Engineer: The target is a bacterial SHSP domain-containing protein, with this sequence: MSRNMKRKPVDEEKGPQGVCMMGRVMLVDISDEAAYRPLSDVHETPEEVVIRMELPGVSREGIDVRVRGQRIVVVGEKQPDTAAGDVSYLCVERIFGRFHRAFDVSGSVNLARMTAVLKGGVLILFLPKVSERRGQERRIPVVTEG

The starting minibinder is: SRDERLFEELMEYVKSFDPEKRRRYEKVLRKLKKKKLYDYIEIIFNNMMRGEVRIFQKAVEHLERMLQ

The two are predicted to dock like this:
């Protein structure tokens, strides 16, 4: 039974203020003013957490990814197409404007080794996990003091 | 331990909410500790330290639903 197949975000009707906790990552909407709210997924493998964010038509230069403390912040702006002066828009369904998404992560994620790739209009953040070799014996060097 | 310290600070913090919310949030925190879900404890602890009261409440209430 795979419940990730359902398109039922935790708080879709209130999406801008929603919170979605996914183990060691929590998606947080900290801005009520962002006009574009990119859809995002988080999944986990034994070695890493992967965040995918749909940003079609957004250039690499239009995306700013920063880490502060245990928070990842992705900001930018999705620009509308530049139009000639004599066009008339008959139907506009695409959403444009600033976007601002935040992800709170636990210390079990190695943010120092995070990487980001934009591919096919999807921003992908790779978050390696901290080593899970807990309980592993460690050798402590002994030094002599006369 | 560090995990126990974070838990105790959260337990003290939730006493500042009204009695109904305090009761609910204490219950969630105890479940998190019992199940050893320390990643969740760390995340909501950081929300507390940032003074993000509404985010903290939404996170705890989400966990409440998830742990049912």
């Amino acid at each position: 039974m795979s419940r990730n197949m359902k398109r039922k975000p935790v708080d879709e009707e209130k999406g801008p203020q929603g919170v979605c906790m996914m183990g060691r990552v929590m998606l947080v909407d900290i801005s009520d003013e962002a006009a574009y709210r990119p859809l995002s997924d988080v999944h986990e493998t034994p070695e890493e957490v992967v965040i995918r964010m749909e940003l079609p038509g957004v250039s690499r230069e239009g995306i700013d990814v920063r880490v502060r403390g245990q928070r990842i912040v992705v900001v930018g702006e999705k620009q509308p197409d530049t139009a000639a002066g004599d066009v008339s828009y008959l139907c506009v369904e695409r959403i444009f404007g600033r976007f601002h998404r935040a992800f709170d992560v636990s210390g079990s994620v190695n943010l120092a080794r995070m990487t980001a790739v934009l591919k096919g209009g999807v921003l992908i953040l790779f978050l390696p996990k901290v080593s899970e070799r807990r309980g592993q014996e460690r050798r402590i060097p002994v030094v002599t003091e006369g | 331990s560090r995990d126990e310290r974070l838990f105790e600070e959260l337990m003290e913090y939730v006493k500042s909410f009204d009695p109904e919310k305090r009761r609910r949030y204490e219950k969630v925190l105890r479940k998190l500790k019992k199940k050893k879900l320390y990643d969740y404890i760390e995340i909501i602890f950081n929300n507390m330290m940032r003074g993000e009261v509404r985010i903290f409440q939404k996170a705890v209430e989400h966990l409440e639903r998830m742990l049912q």

Analyst: Every structure and outcome here is a model's prediction, with nothing measured in an assay.

Engineer: Are the binder changes E42M, I43F and K58R harmful or helpful to the complex?

Analyst: Very harmful, by prediction. In the starting binder's third helix, Glu42 hydrogen-bonds to the backbone of target Gly107, and Ile43 nestles among target Met21, Met26 and Val105. Lys58, in the fourth helix, touches target Val19. The variant cannot be placed reliably, perhaps because methionine loses that hydrogen bond or phenylalanine crowds the patch. The start remains the current lead.

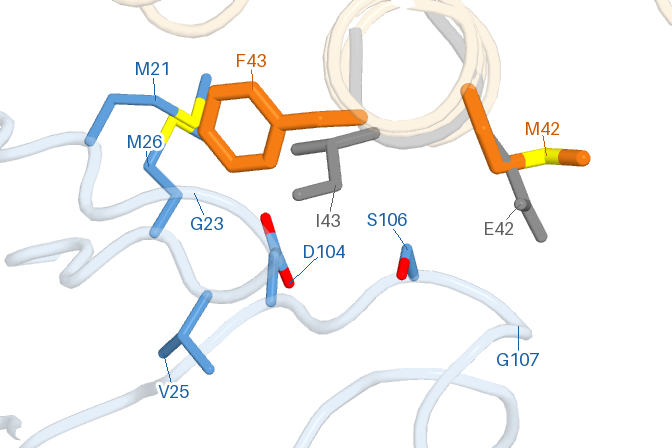
I43F and E42M overlaid on the earlier pose, with old side chains gray, new ones orange, and target residues including Met21, Met26 and Gly107 blue. The close-ups each come from a single predicted structure, whose polar contacts are dashed; only those that persist from model to model count as bonds in the text.

Engineer: Is D39E with Y40F and R50W bad news for binding?

Analyst: Yes, predicted binding is far worse, with no dependable placement. These are all third-helix positions. Binder Asp39 forms a salt bridge with target Arg24, Tyr40 rests against target Met21, and Arg50 pairs with target Asp104. Tryptophan cannot keep that pairing, and the longer glutamate may misplace its charge.

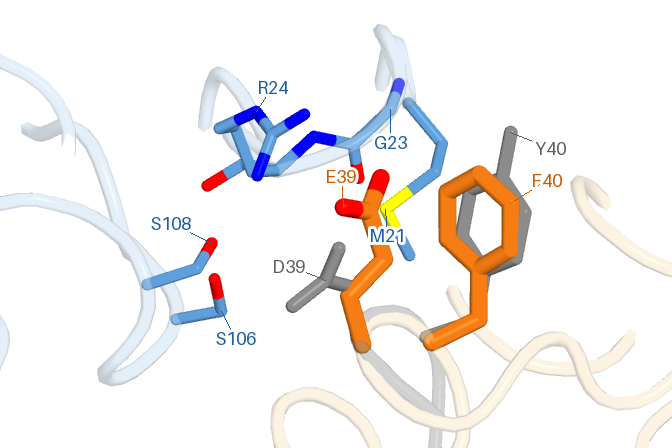
D39E and Y40F overlaid on the earlier pose, near target Met21, Arg24 and Ser106.

Engineer: What's the likely effect of Y40V, E42D and E52P?

Analyst: Likely a large loss, and the binding geometry becomes uncertain. Valine may not reach target Met21 and Gly23 as tyrosine does. In the binder's loop, proline removes Glu52's salt bridge with target Arg71 and restricts the backbone.

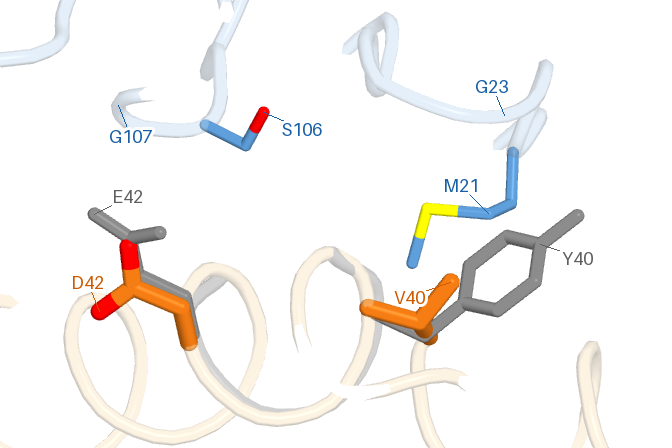
E42D and Y40V overlaid on the earlier pose, near target Met21, Ser106 and Gly107.

Engineer: Do E42D and H62E harm or help?

Analyst: They are predicted to help, and this becomes the current lead. Binder Asp42 keeps the bond to target Gly107 and adds one to Ser106, suggesting that a short acid suits this loop. In the fourth helix, Glu62 touches target Val19, where histidine met Cys20 and Met21. The binder also moves, with Ile43 leaving target Val105, so neither change earns sole credit.

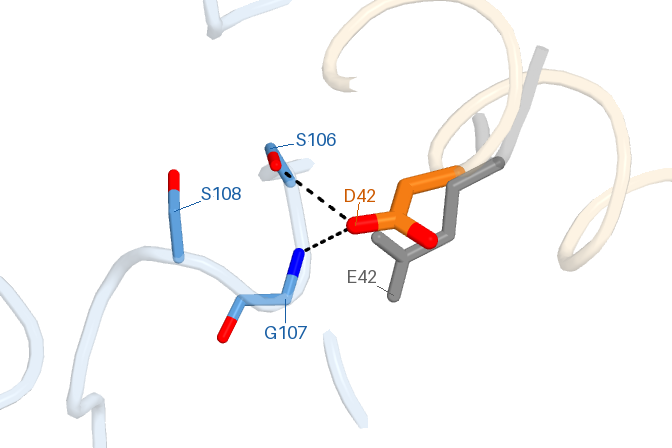
E42D beside target Ser106, Gly107 and Ser108.

Engineer: Would Y40F, I43F and I55F be bad news?

Analyst: Yes, very bad in the prediction, which finds no convincing complex. Binder Ile43 lies against target Met26, and Ile55 against target Val28. Phenylalanine keeps these positions hydrophobic, but its rigid ring may be too bulky.

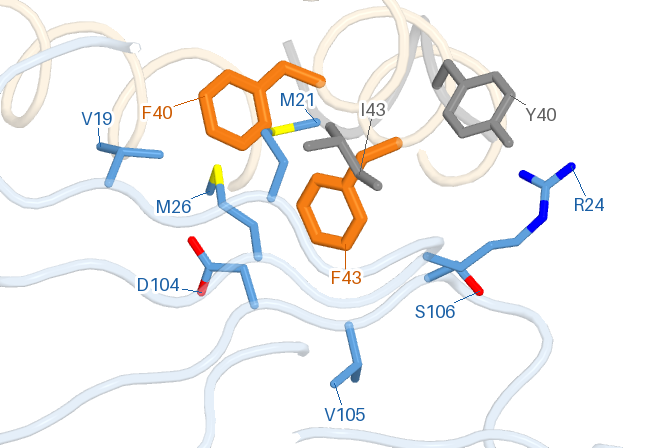
I43F and Y40F near target Met21, Met26 and Val105.

Engineer: What should I expect from R50H, K58M and L63I?

Analyst: Probably a large loss in binding, with no trustworthy arrangement. Histidine, shorter and mostly neutral, is a poor substitute for binder Arg50 opposite target Asp104. The other changes reshape the fourth helix's contacts with target Val19 and Met21, so the cause stays open.

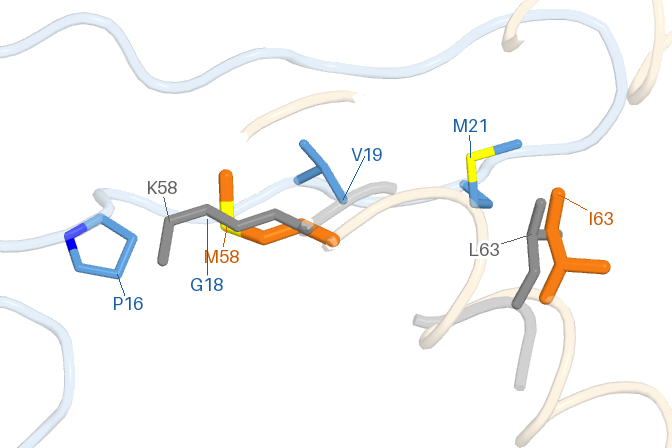
K58M and L63I near target Val19 and Met21.

Engineer: Are D42Q, E52D and M66R harmful or helpful?

Analyst: Strongly harmful, as modelled, leaving the binder's position unresolved. Glutamine may disturb the bonds from binder Asp42 to target Ser106 and Gly107, and aspartate may fall short of target Arg71. Arginine puts a charge where binder Met66 makes a nonpolar contact with target Met21.

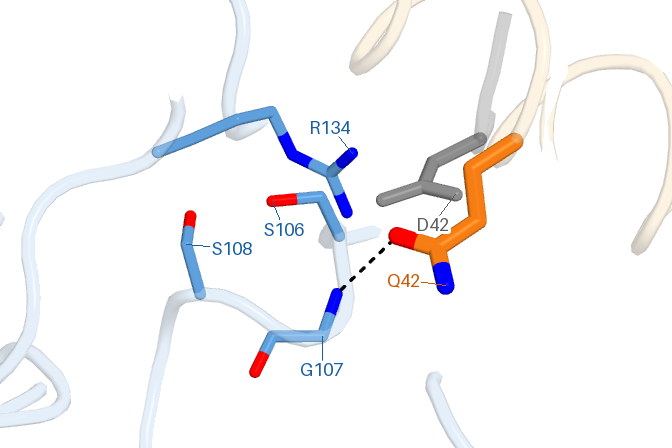
D42Q near target Ser106, Gly107 and Ser108.

Engineer: Is the combination of L6M, Y40Q and N47Q bad news?

Analyst: No, it's good news for predicted binding, and becomes the current lead. Binder Gln40 still touches target Met21 and now hydrogen-bonds to the Gly23 backbone. Gln47 keeps asparagine's bond to target Asp104 while also reaching Met26. These additions may outweigh losing binder Glu52's salt bridge with target Arg71. Position 6, in the first helix, has no consistent target contact either way.

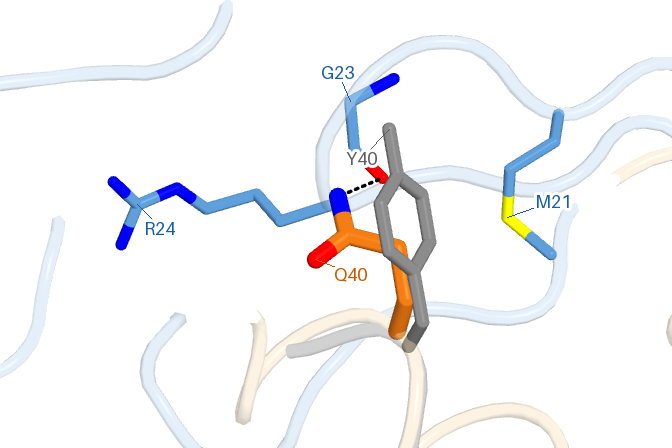
Y40Q beside target Met21, Gly23 and Arg24.

Engineer: What's the likely effect of D3N, R54K and K58A?

Analyst: Likely a gain, so all are kept in the current lead. Binder Arg54 only grazed target Glu13, whereas lysine lies along Glu13 and Gly15. Ala58 keeps the contact with target Val19 and adds Pro16. Smaller side chains may let this target loop settle against the fourth helix. Binder position 3 has no lasting contact before or after.

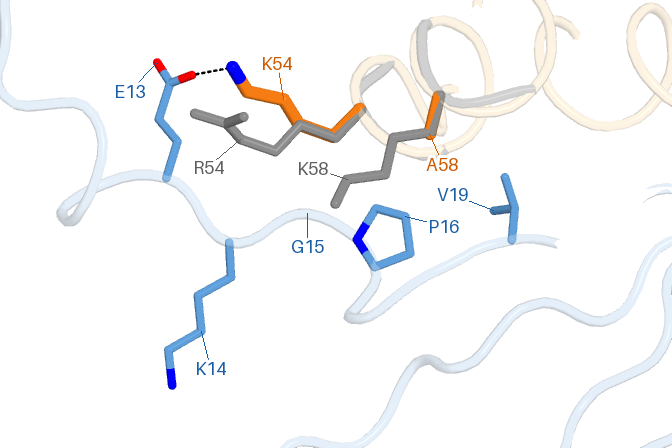
R54K and K58A near target Glu13, Gly15, Pro16 and Val19, with the old binder overlaid on the new pose.

Engineer: Do I43Y, Q47H and R50D hurt or help the complex?

Analyst: They are predicted to hurt badly, and no reliable binding mode emerges. All alter binder residues touching target Asp104. Aspartate at 50 replaces attraction with likely repulsion, histidine may lose Gln47's hydrogen bond, and tyrosine may overfill Ile43's space.

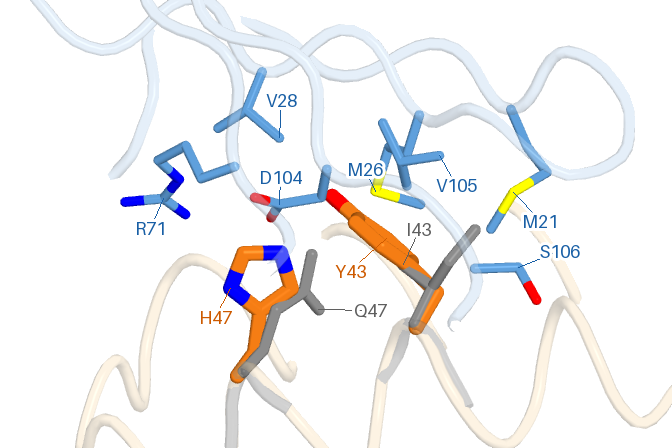
I43Y and Q47H overlaid on the earlier pose, near target Met26, Asp104 and Val105.

Engineer: Do R2E, R50F and A58P spell trouble for binding?

Analyst: Yes, serious trouble in the model, which cannot settle on a placement. Glutamate at binder position 2 could relieve repulsion from target Arg134. However, phenylalanine removes the salt bridge to target Asp104, and proline may distort the fourth helix beside target Pro16 and Val19.

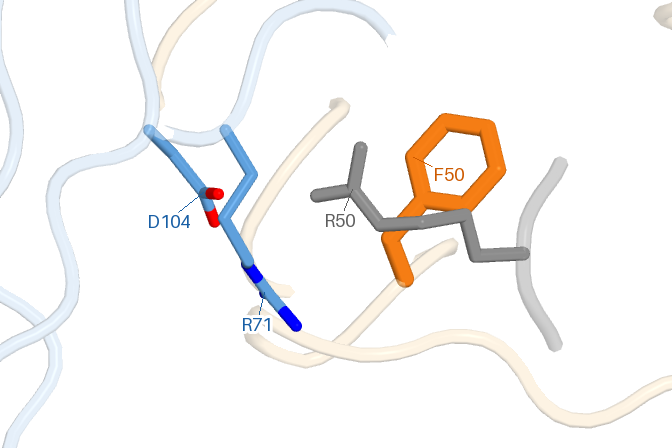
R50F overlaid on the earlier pose, near target Arg71 and Asp104.

Engineer: What are I43V and A59G likely to do?

Analyst: Likely improve binding, and the pair joins the current lead. Binder Val43 gives up target Arg24 and Val25 but keeps Met21, Met26 and Val105. Gly59 only brushes target Met26, which alanine rested against. Meanwhile binder Glu62 gains contact with target Cys20 and a hydrogen bond to the Met21 backbone. Trimming these side chains may let the helices seat better.

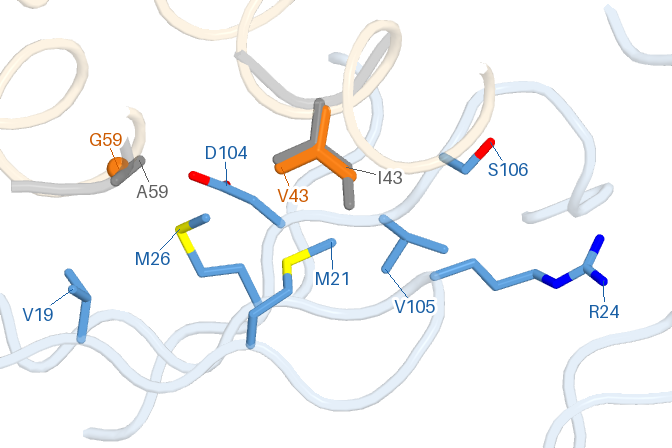
I43V and A59G near target Met21, Met26 and Val105.

Engineer: Are V43L, K54R and E62Q harmful or helpful?

Analyst: Very harmful, by prediction, and the binder sits differently. Its Arg54 touches target Gln17 instead of Glu13 through Gly15, and Gln62 loses target Val19. Binder Val53, Ile55 and Met66 also lose contacts with target Glu13, Pro16 and Met21, respectively. Leu43 touches more of the target than valine, but the weaker hold on the target's loop may matter more.

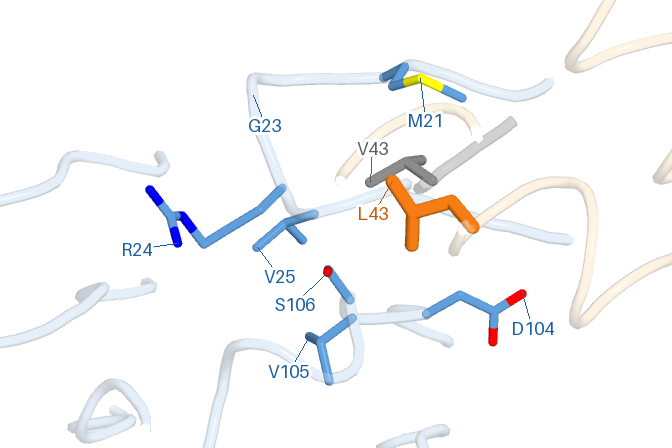
V43L near target Met21, Arg24, Val25 and Val105.

Engineer: Is I44Y with R50K and E62D bad news?

Analyst: Yes, a steep predicted decline, with no credible placement. Binder Ile44 only skims target Met26, and tyrosine adds bulk there. The other changes preserve charge but shorten reach, which may cost binder Arg50's bonds to target Asp104 and Gly69, or Glu62's bond to the target Met21 backbone.

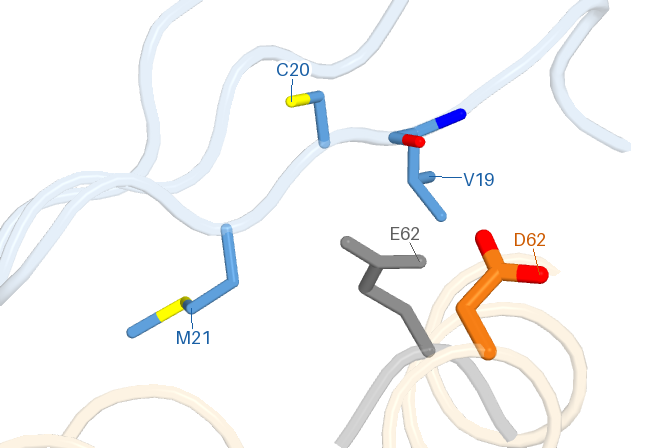
E62D overlaid on the earlier pose, near target Val19, Cys20 and Met21.

Engineer: What's the likely effect of K54H and I55Q?

Analyst: Likely a large loss, with the complex poorly defined. Binder Lys54 runs along target Glu13 through Gly15, which histidine may struggle to match. Ile55 sits among target Pro16, Val28 and Ile30, a nonpolar patch that probably suits glutamine poorly.

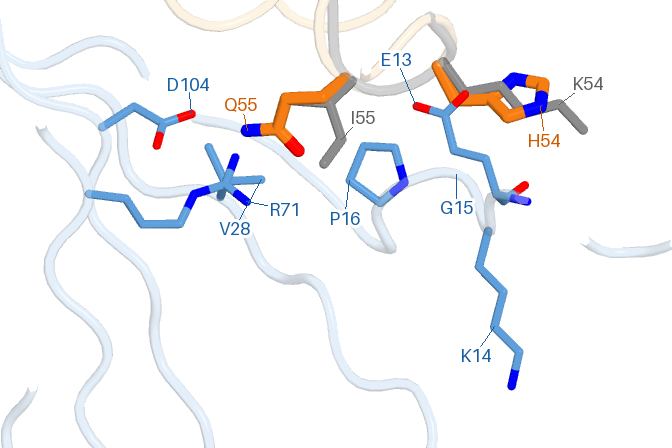
I55Q and K54H overlaid on the earlier pose, near target Glu13, Pro16 and Val28.

Engineer: Do V43A, K54F and A58E harm or help?

Analyst: They do major harm to predicted binding, and the binder has no clear position. Alanine may underfill the space by target Met21 and Met26. Phenylalanine removes a positive charge near target Glu13, while glutamate brings a charge against target Pro16 and Val19.

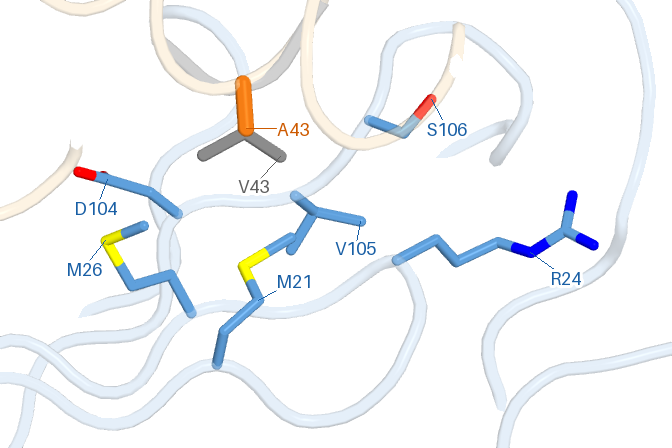
V43A overlaid on the earlier pose, near target Met21, Met26 and Val105.

Engineer: Which design is best overall, and what does this target want?

Analyst: The lead formed by adding I43V and A59G is best, with a confidently modelled interface and far better predicted binding than the start: SRNERMFEELMEYVKSFDPEKRRRYEKVLRKLKKKKLYDQIDVIFNQMMRGEVKIFQAGVEELERMLQ

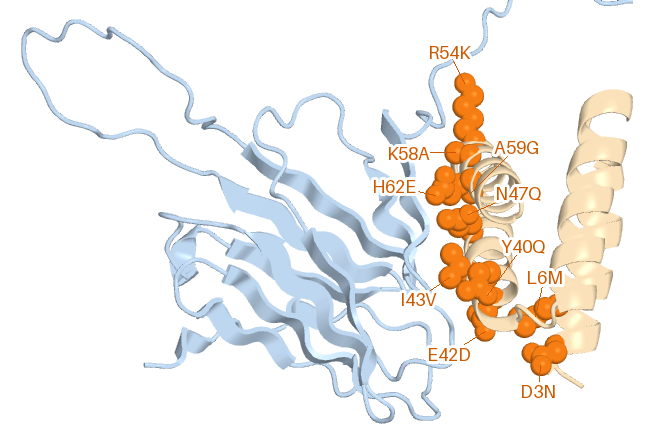
The final complex, with the target pale blue, the binder pale orange, and side chains that differ from the start as orange spheres.

Analyst: Every trial combines changes, so individual preferences are inferences. The predictions favor compact nonpolar side chains in the binder's third and fourth helices: Val43 against target Met21, Met26 and Val105, Ile55 against Val28 and Ile30, and Ala58 against Pro16 and Val19. Binder Leu63 and Met66 also cover target Met21, while position 59 can be as small as glycine.

Around these, they favor polar groups with suitable reach. Binder Asp39 pairs with target Arg24, and Gln47 and Arg50 with target Asp104. Binder Gln40, Asp42 and Glu62 bond to the backbone of target Gly23, Gly107 and Met21, respectively, and Lys54 follows the loop at target Glu13.

They argue against aromatic rings at binder position 43, polar or charged side chains on the nonpolar patches, and replacing binder Arg50, since every variant without it fares far worse in the model.